# Designing a minibinder for a bacterial GYD family protein

The target, a bacterial GYD family protein: MPTFIMLTRVETNGAQSPKSLEELEHKVMEQIQAQCPQVKWLQNYAVLGPYDYLDVFNAPDNEVAAKVSTLIRTYGHAHAEVWPATEWARYKEMIHDMSDVKTAQ

The starting binder: SDYDLPGFKFLGRMTLTAKDKNGNPVDYVVDLYKDKDDDAYAKFRSEDGDALLAQVPDEYRAQFEDQIKKYGDLNPDDD

Here is the predicted structure of the unmutated complex.
Amino acid sequence: MPTFIMLTRVETNGAQSPKSLEELEHKVMEQIQAQCPQVKWLQNYAVLGPYDYLDVFNAPDNEVAAKVSTLIRTYGHAHAEVWPATEWARYKEMIHDMSDVKTAQ
Amino acid sequence: SDYDLPGFKFLGRMTLTAKDKNGNPVDYVVDLYKDKDDDAYAKFRSEDGDALLAQVPDEYRAQFEDQIKKYGDLNPDDD
Repeated sequence: MPTFIMLTRVETNGAQSPKSLEELEHKVMEQIQAQCPQVKWLQNYAVLGPYDYLDVFNAPDNEVAAKVSTLIRTYGHAHAEVWPATEWARYKEMIHDMSDVKTAQ
Repeated sequence: SDYDLPGFKFLGRMTLTAKDKNGNPVDYVVDLYKDKDDDAYAKFRSEDGDALLAQVPDEYRAQFEDQIKKYGDLNPDDD
């Protein structure tokens, strides 16, 4: 199942307190579980820097992954960027196999 | 060898101070690259996890490069 990286920045006018931020997060997760039941969360981090959260998840396709970001924007008052990703170890294996086997592109 | 991504040019690195689901501090490293067609790629790596490679969407590339400049180190050979 494809892997995605999501970078989220909470909008300043979305949550007015730590409690209301927690309530938004719960609501967003409830909506994702209900509307995107095939999503599997692999890594979840709160980050310091240009983003507030970094998340890694599996989803069946780009449509479901885009729906996750839409639900975050709609219910979480946050901007989420979702990037398709490949495991680095798997990518390195693909590169090695491609250079050994000169098949049609 | 020098950042280990064949066919790509390393553009810079950003290290994020992160906390996992249990609140434990973790360093998360993001390396930015470009390929021969000028497409941007980011390698995301935590201390404990497998690294992930993702293509940076064109609409976010300039902002992401600026963030690496502000919060990380750019490759000095990248003009």

All structures and binding outcomes here are predicted by computer; none comes from an experiment.

## Around target Pro50, Trp83 and Trp88

What does p.Pro57Ile + p.Gln67Tyr do, given that binder Pro57 rests on target Trp83, while binder Gln67 touches target Pro50 and hydrogen-bonds to Tyr51? The variant scores far below the starting design, which remains the incumbent. No reliable binding pose emerges, and neither mutation can be blamed alone.

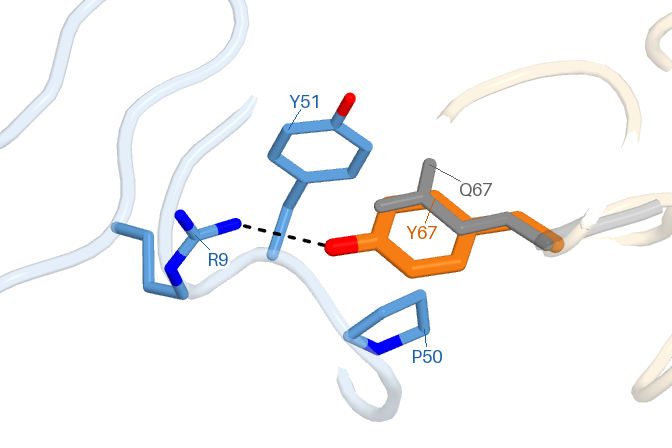
Binder p.Gln67Tyr, old side chain gray and new orange, with target Arg9, Pro50 and Tyr51 in blue. The close-ups each come from a single predicted structure, whose polar contacts are dashed; the text counts only contacts that most of the models share.

How does p.Lys43Leu fare, where the binder's lysine lies against target Trp88? It gives a far better predicted binder and becomes the incumbent. Leucine keeps that contact, and binder Gln55 gains a backbone hydrogen bond to target Pro84, although binder Phe8 and Leu53 lose some packing. An uncharged, hydrophobic side chain probably suits the tryptophan ring better.

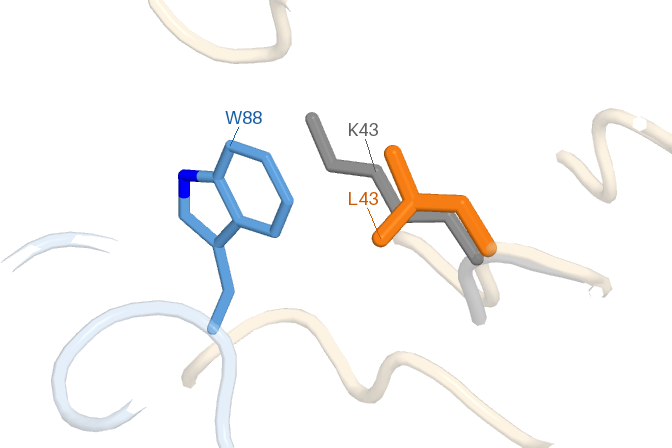
Binder p.Lys43Leu beside target Trp88.

Binder Leu16 grazes target Leu48, Pro50 and Leu54, and binder Tyr71 covers target Gly49 and Pro50, so what follows from p.Leu16Ile + p.Tyr71Thr? The pair scores below the incumbent. Isoleucine reaches target Val47, but threonine makes no lasting contact, and binder Phe44 and Phe64 lose packing. Reduced aromatic coverage may be the cost.

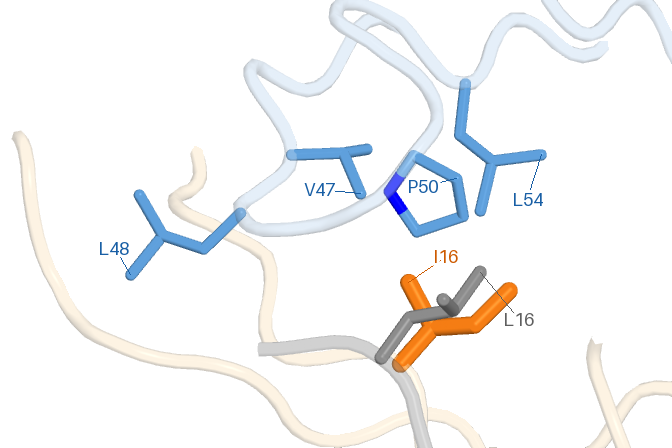
Binder p.Leu16Ile with target Val47, Leu48, Pro50 and Leu54.

What about p.Phe44Glu + p.Ala54Glu, where the phenylalanine meets target Ile5, Leu7, Leu54 and Trp83, and the alanine meets target Trp83 and Ala85? This is a far poorer predicted binder, with no dependable pose. Burying negative charges against such a hydrophobic surface is probably too costly.

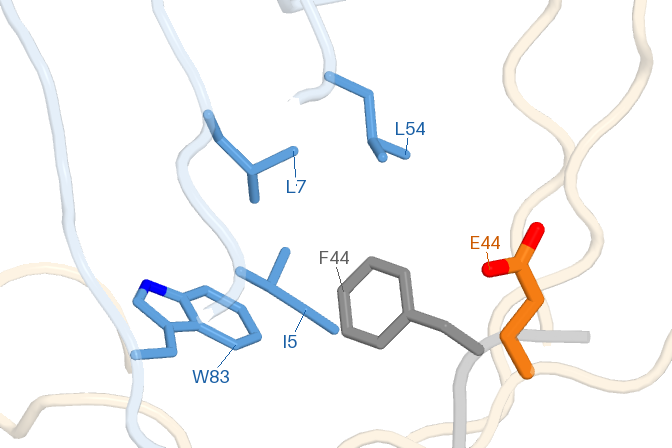
Binder p.Phe44Glu, laid onto the incumbent's pose, with target Ile5, Leu7, Leu54 and Trp83.

With binder Ala42 brushing target Trp83 and binder Tyr60 against target Glu81, how does p.Ala42Thr + p.Tyr60Val compare? It scores far below the incumbent and cannot be placed on the target with confidence. Threonine may crowd the tryptophan, or valine may destabilize the binder's helix.

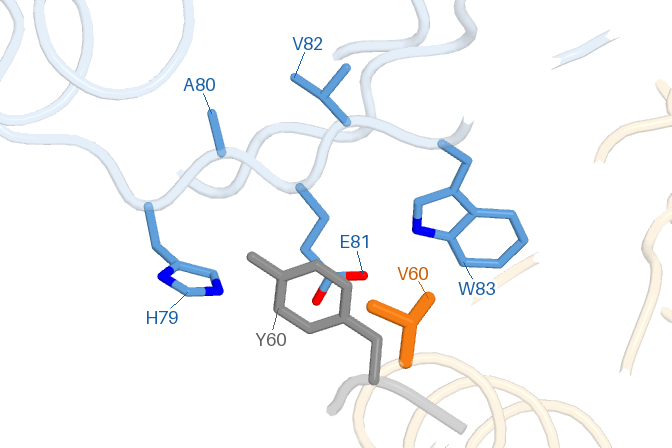
Binder p.Tyr60Val, laid onto the incumbent's pose, with target residues His79 through Trp83.

## The paired strands

What happens with p.Thr17Pro, whose original threonine both touches target Leu48 and shares a backbone hydrogen bond with it? The variant scores about level with the incumbent and is not kept. Proline preserves both interactions. A new backbone bond from binder Lys21 to target Asn44 may help offset losses, including binder Gln55's bond to target Pro84.

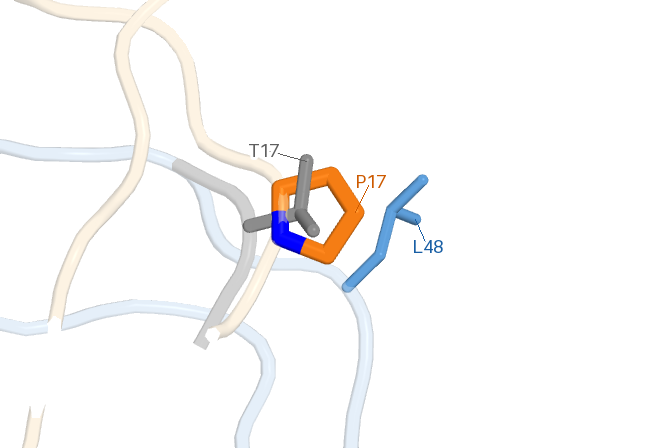
Binder p.Thr17Pro beside target Leu48.

Binder Asp50 only skims target Ala89, so what does p.Asp50Thr change? The result is a poorer predicted binder. Threonine contacts and hydrogen-bonds to target Gln43, and binder Leu53 regains target Trp88, so the contacts do not explain the decline.

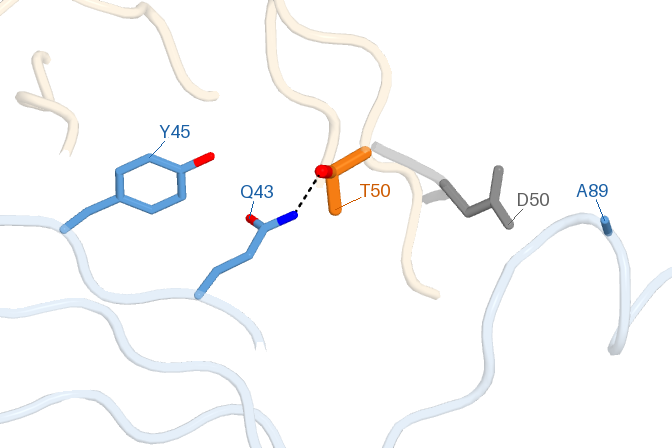
Binder p.Asp50Thr with target Gln43, Tyr45 and Ala89.

How does p.Leu5Asn + p.Leu53Phe do, when both leucines touch target Tyr91, the first also meeting target Trp88 and the second pairing with target Thr86's backbone? It scores below the incumbent. Phenylalanine keeps the pairing and reaches both rings, while asparagine holds only target Trp88. A more polar loop may be responsible, as may contacts lost at target Pro84 and Tyr51.

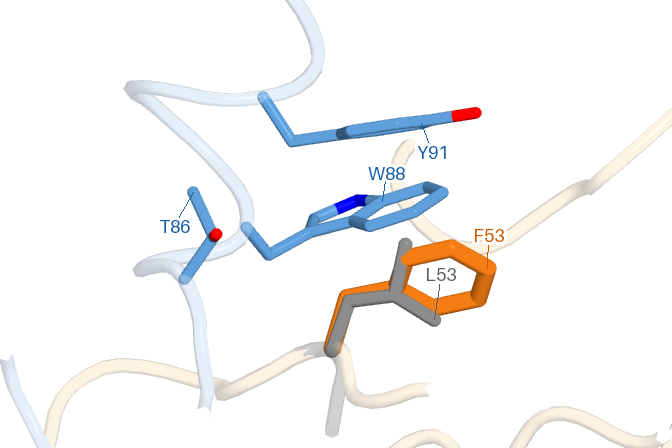
Binder p.Leu53Phe with target Thr86, Trp88 and Tyr91.

What if p.Leu16Phe + p.Leu53Ile replaces the binder's loosely engaged Leu16 and that same partner of target Thr86 and Tyr91? Predicted binding is about unchanged, and the incumbent stays. Phenylalanine spans target Val47, Pro50, Tyr51 and Leu54, and isoleucine adds packing at target Thr86 and Trp88. Losing the backbone bond to target Pro84 may cancel these gains.

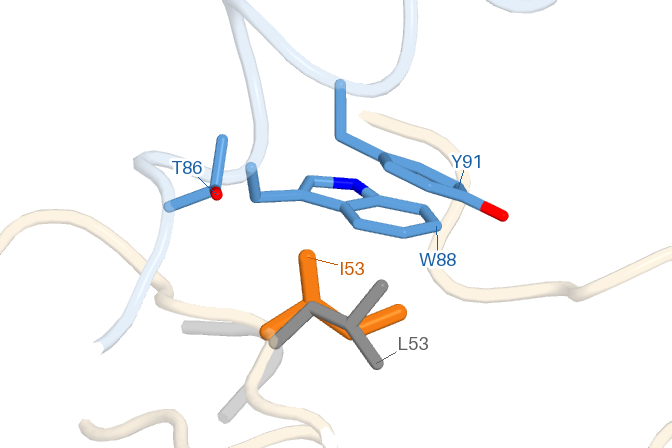
Binder p.Leu53Ile with target Thr86, Trp88 and Tyr91.

## The face of the target's sheet

Binder Tyr28 hydrogen-bonds to target Gln43 and lies over Tyr45 and Leu54, while binder Gln55 pairs with target Pro84's backbone. What comes of p.Tyr28Trp + p.Gln55Tyr? This variant scores above the incumbent, and both mutations carry forward. Tryptophan rests on all three of the old residue's partners, giving up the hydrogen bond, and the new tyrosine adds packing to the bond with target Pro84. Broader aromatic contact at either site could explain the gain.

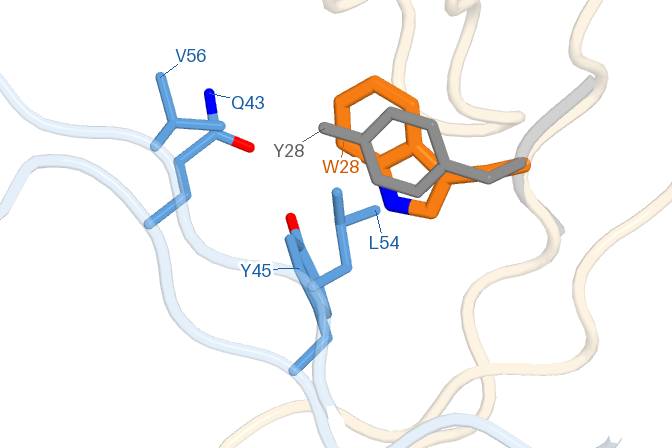
Binder p.Tyr28Trp with target Gln43, Tyr45, Leu54 and Val56.

Where does p.Phe44Leu + p.Ala51Leu land, given that the phenylalanine now covers target Ile5, Leu54 and Trp83, and the alanine touches and pairs with target Trp88? It scores below the incumbent. Binder Leu51 keeps alanine's interactions, but binder Leu44 retains only target Ile5, suggesting that leucine cannot span this patch.

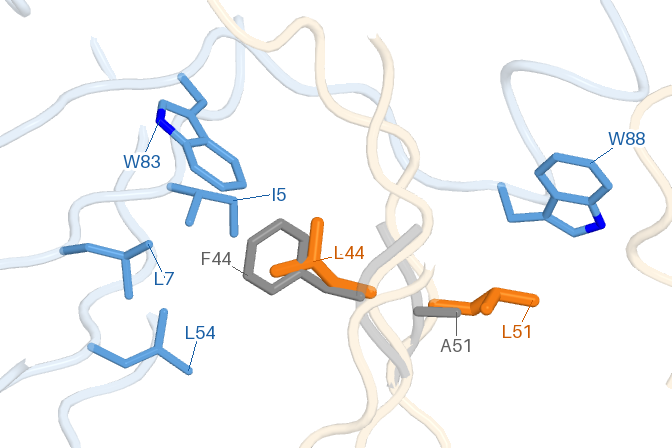
Binder p.Phe44Leu + p.Ala51Leu with target Ile5, Leu7, Leu54, Trp83 and Trp88.

Binder Ala42 just reaches target Trp83, and binder Ala54 sits on target Trp83 and Ala85, so how does p.Ala42Met + p.Ala54Val fare? It makes a poorer predicted binder. Valine keeps its partners and methionine finds no stable one, while binder Phe44 loses target Leu54 and Trp83, and binder Tyr55 loses its backbone bond. The added bulk may displace these neighbors.

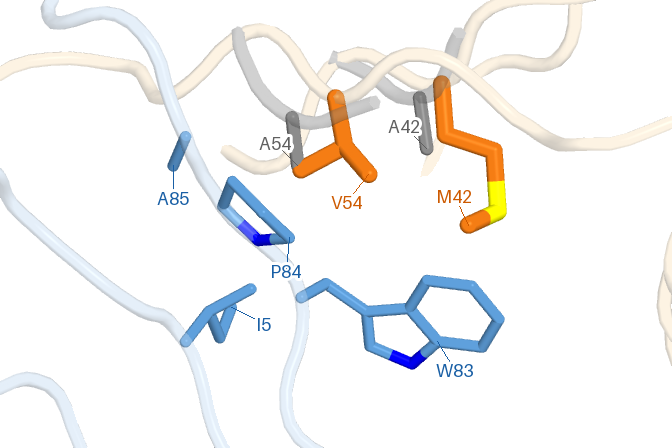
Binder p.Ala42Met + p.Ala54Val with target Ile5, Trp83, Pro84 and Ala85.

## The binder's helix and loops

What is the effect of p.Tyr3Asp + p.Gln67Phe, where the tyrosine leans on target Trp88 and the glutamine on target Pro50? The variant roughly ties the incumbent and is set aside. Aspartate makes no consistent contact, whereas phenylalanine adds target Tyr51, so loss and gain may balance.

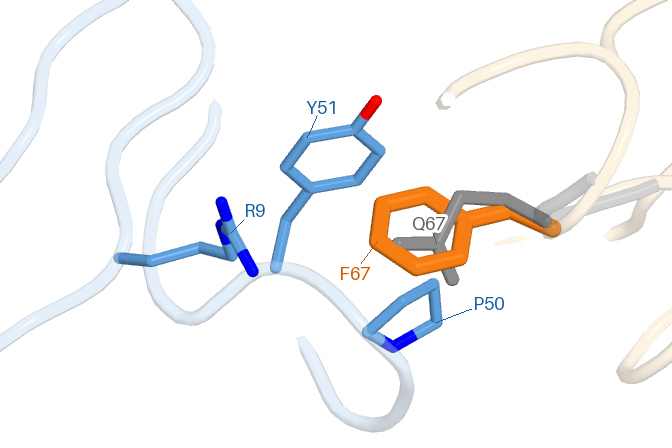
Binder p.Gln67Phe with target Arg9, Pro50 and Tyr51.

How about p.Pro57Phe + p.Gln67Met, replacing the proline on target Trp83 and the glutamine on target Pro50? A far poorer predicted binder results. Methionine reaches target Arg9, Pro50 and Tyr51, but phenylalanine settles on target Pro84, where binder Tyr55 stops packing. Losing the proline's contact with tryptophan is a plausible cause, though the pair cannot establish it.

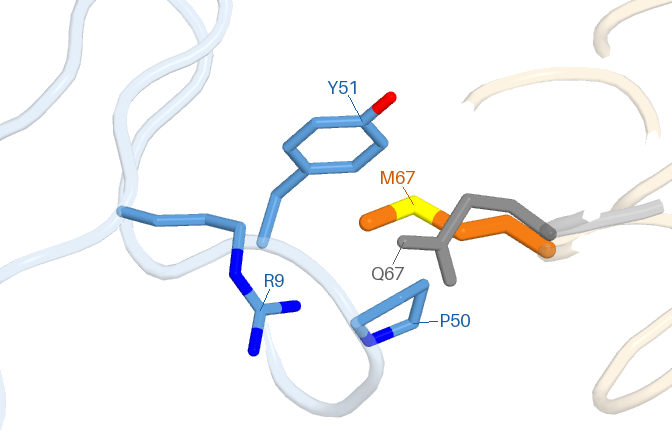
Binder p.Gln67Met with target Arg9, Pro50 and Tyr51.

What does p.Pro57Leu do alone at that contact with target Trp83? It scores far below the incumbent. Leucine merely grazes target Val82 and Pro84, and binder Phe44 and Tyr55 lose packing. Proline's rigid ring probably shapes the loop against the tryptophan, which would also fit the isoleucine and phenylalanine variants.

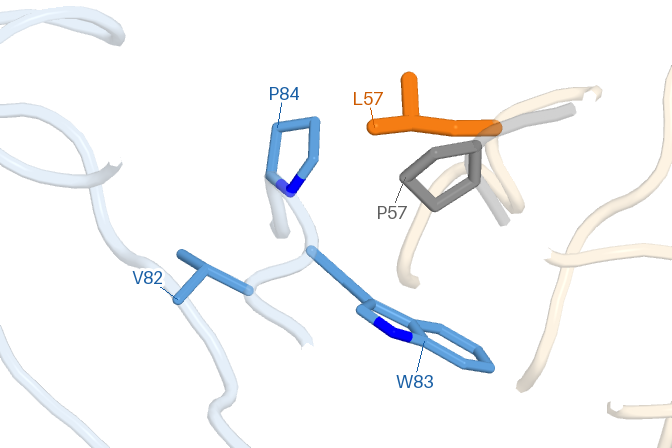
Binder p.Pro57Leu with target Val82, Trp83 and Pro84.

Binder Asp48 has no regular target partner and binder Gln67 touches target Pro50, so what does p.Asp48Asn + p.Gln67His bring? It is a better predicted binder and becomes the incumbent. Asparagine stays unengaged, while histidine meets target Pro50 and Tyr51, although some packing disappears elsewhere. The added ring, the removed charge or both may help.

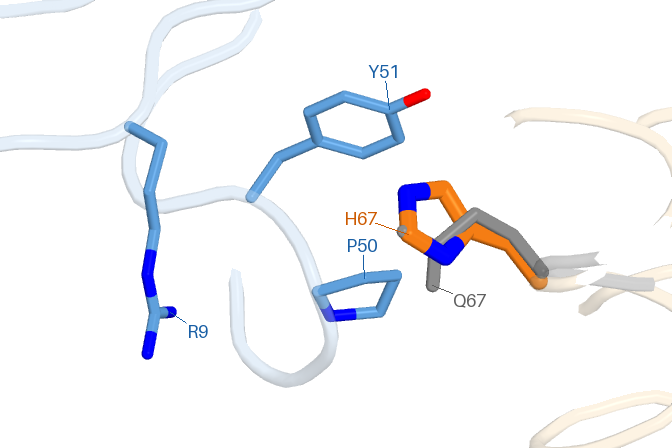
Binder p.Gln67His with target Arg9, Pro50 and Tyr51.

How does p.Lys21Val + p.Phe64His compare, when the lysine brushes target Asn44 and the phenylalanine bridges target Tyr51 and Trp83? It scores far below the incumbent. Valine's contact stays marginal, and histidine keeps only target Trp83. A smaller, more polar ring probably bridges these aromatics poorly, though the valine may contribute.

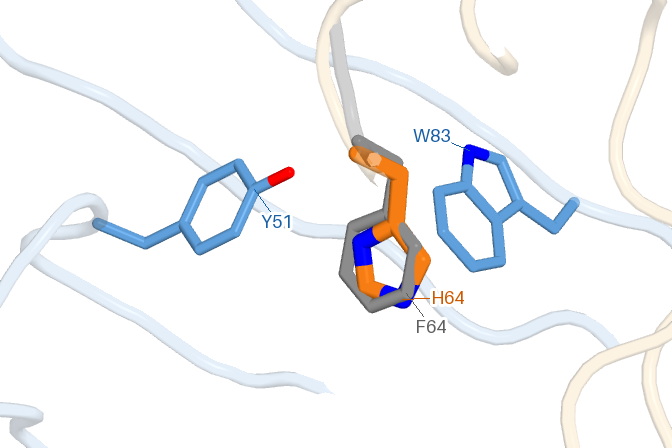
Binder p.Phe64His with target Tyr51 and Trp83.

## The whole interface

The best design carries p.Tyr28Trp + p.Lys43Leu + p.Asp48Asn + p.Gln55Tyr + p.Gln67His. It is a far better predicted binder than the start, with a confidently modelled interface.

Its sequence: SDYDLPGFKFLGRMTLTAKDKNGNPVDWVVDLYKDKDDDAYALFRSENGDALLAYVPDEYRAQFEDHIKKYGDLNPDDD

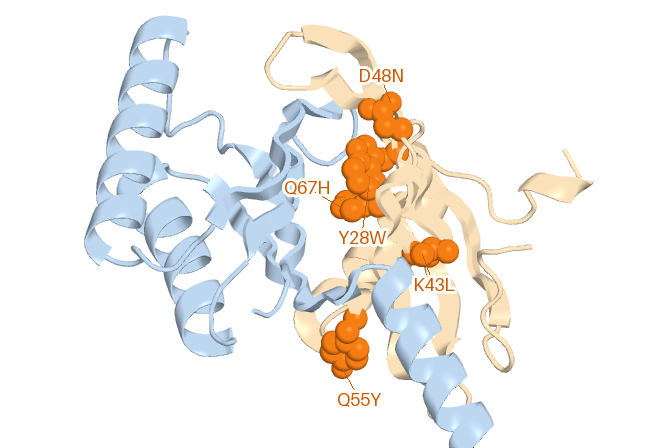
The final complex, target pale blue and binder pale orange, with side chains that differ from the start as orange spheres.

The predictions favor a binder that pairs its strands with the target's and covers the surrounding hydrophobic surface. Binder Thr17 and Lys19 make backbone bonds to target Leu48 and Ala46, while binder Ala51, Leu53 and Tyr55 do so with target Trp88, Thr86 and Pro84.

The clearest side-chain preferences, each isolated by a single mutation, are hydrophobic binder Leu43 against target Trp88 and rigid binder Pro57 against target Trp83. Paired mutations suggest keeping the binder's aromatics at Phe44, Tyr60, Phe64 and Tyr71, and its small residues at Ala42 and Ala54. They also favor binder Trp28 together with Tyr55, and His67 together with Asn48.

The predictions argue against replacing the binder's Pro57, putting charges on the hydrophobic patch, crowding target Trp83 or shrinking the rings that span the sheet. Extra contacts alone do not ensure a better predicted binder, so judge each mutation also by what its neighbors lose.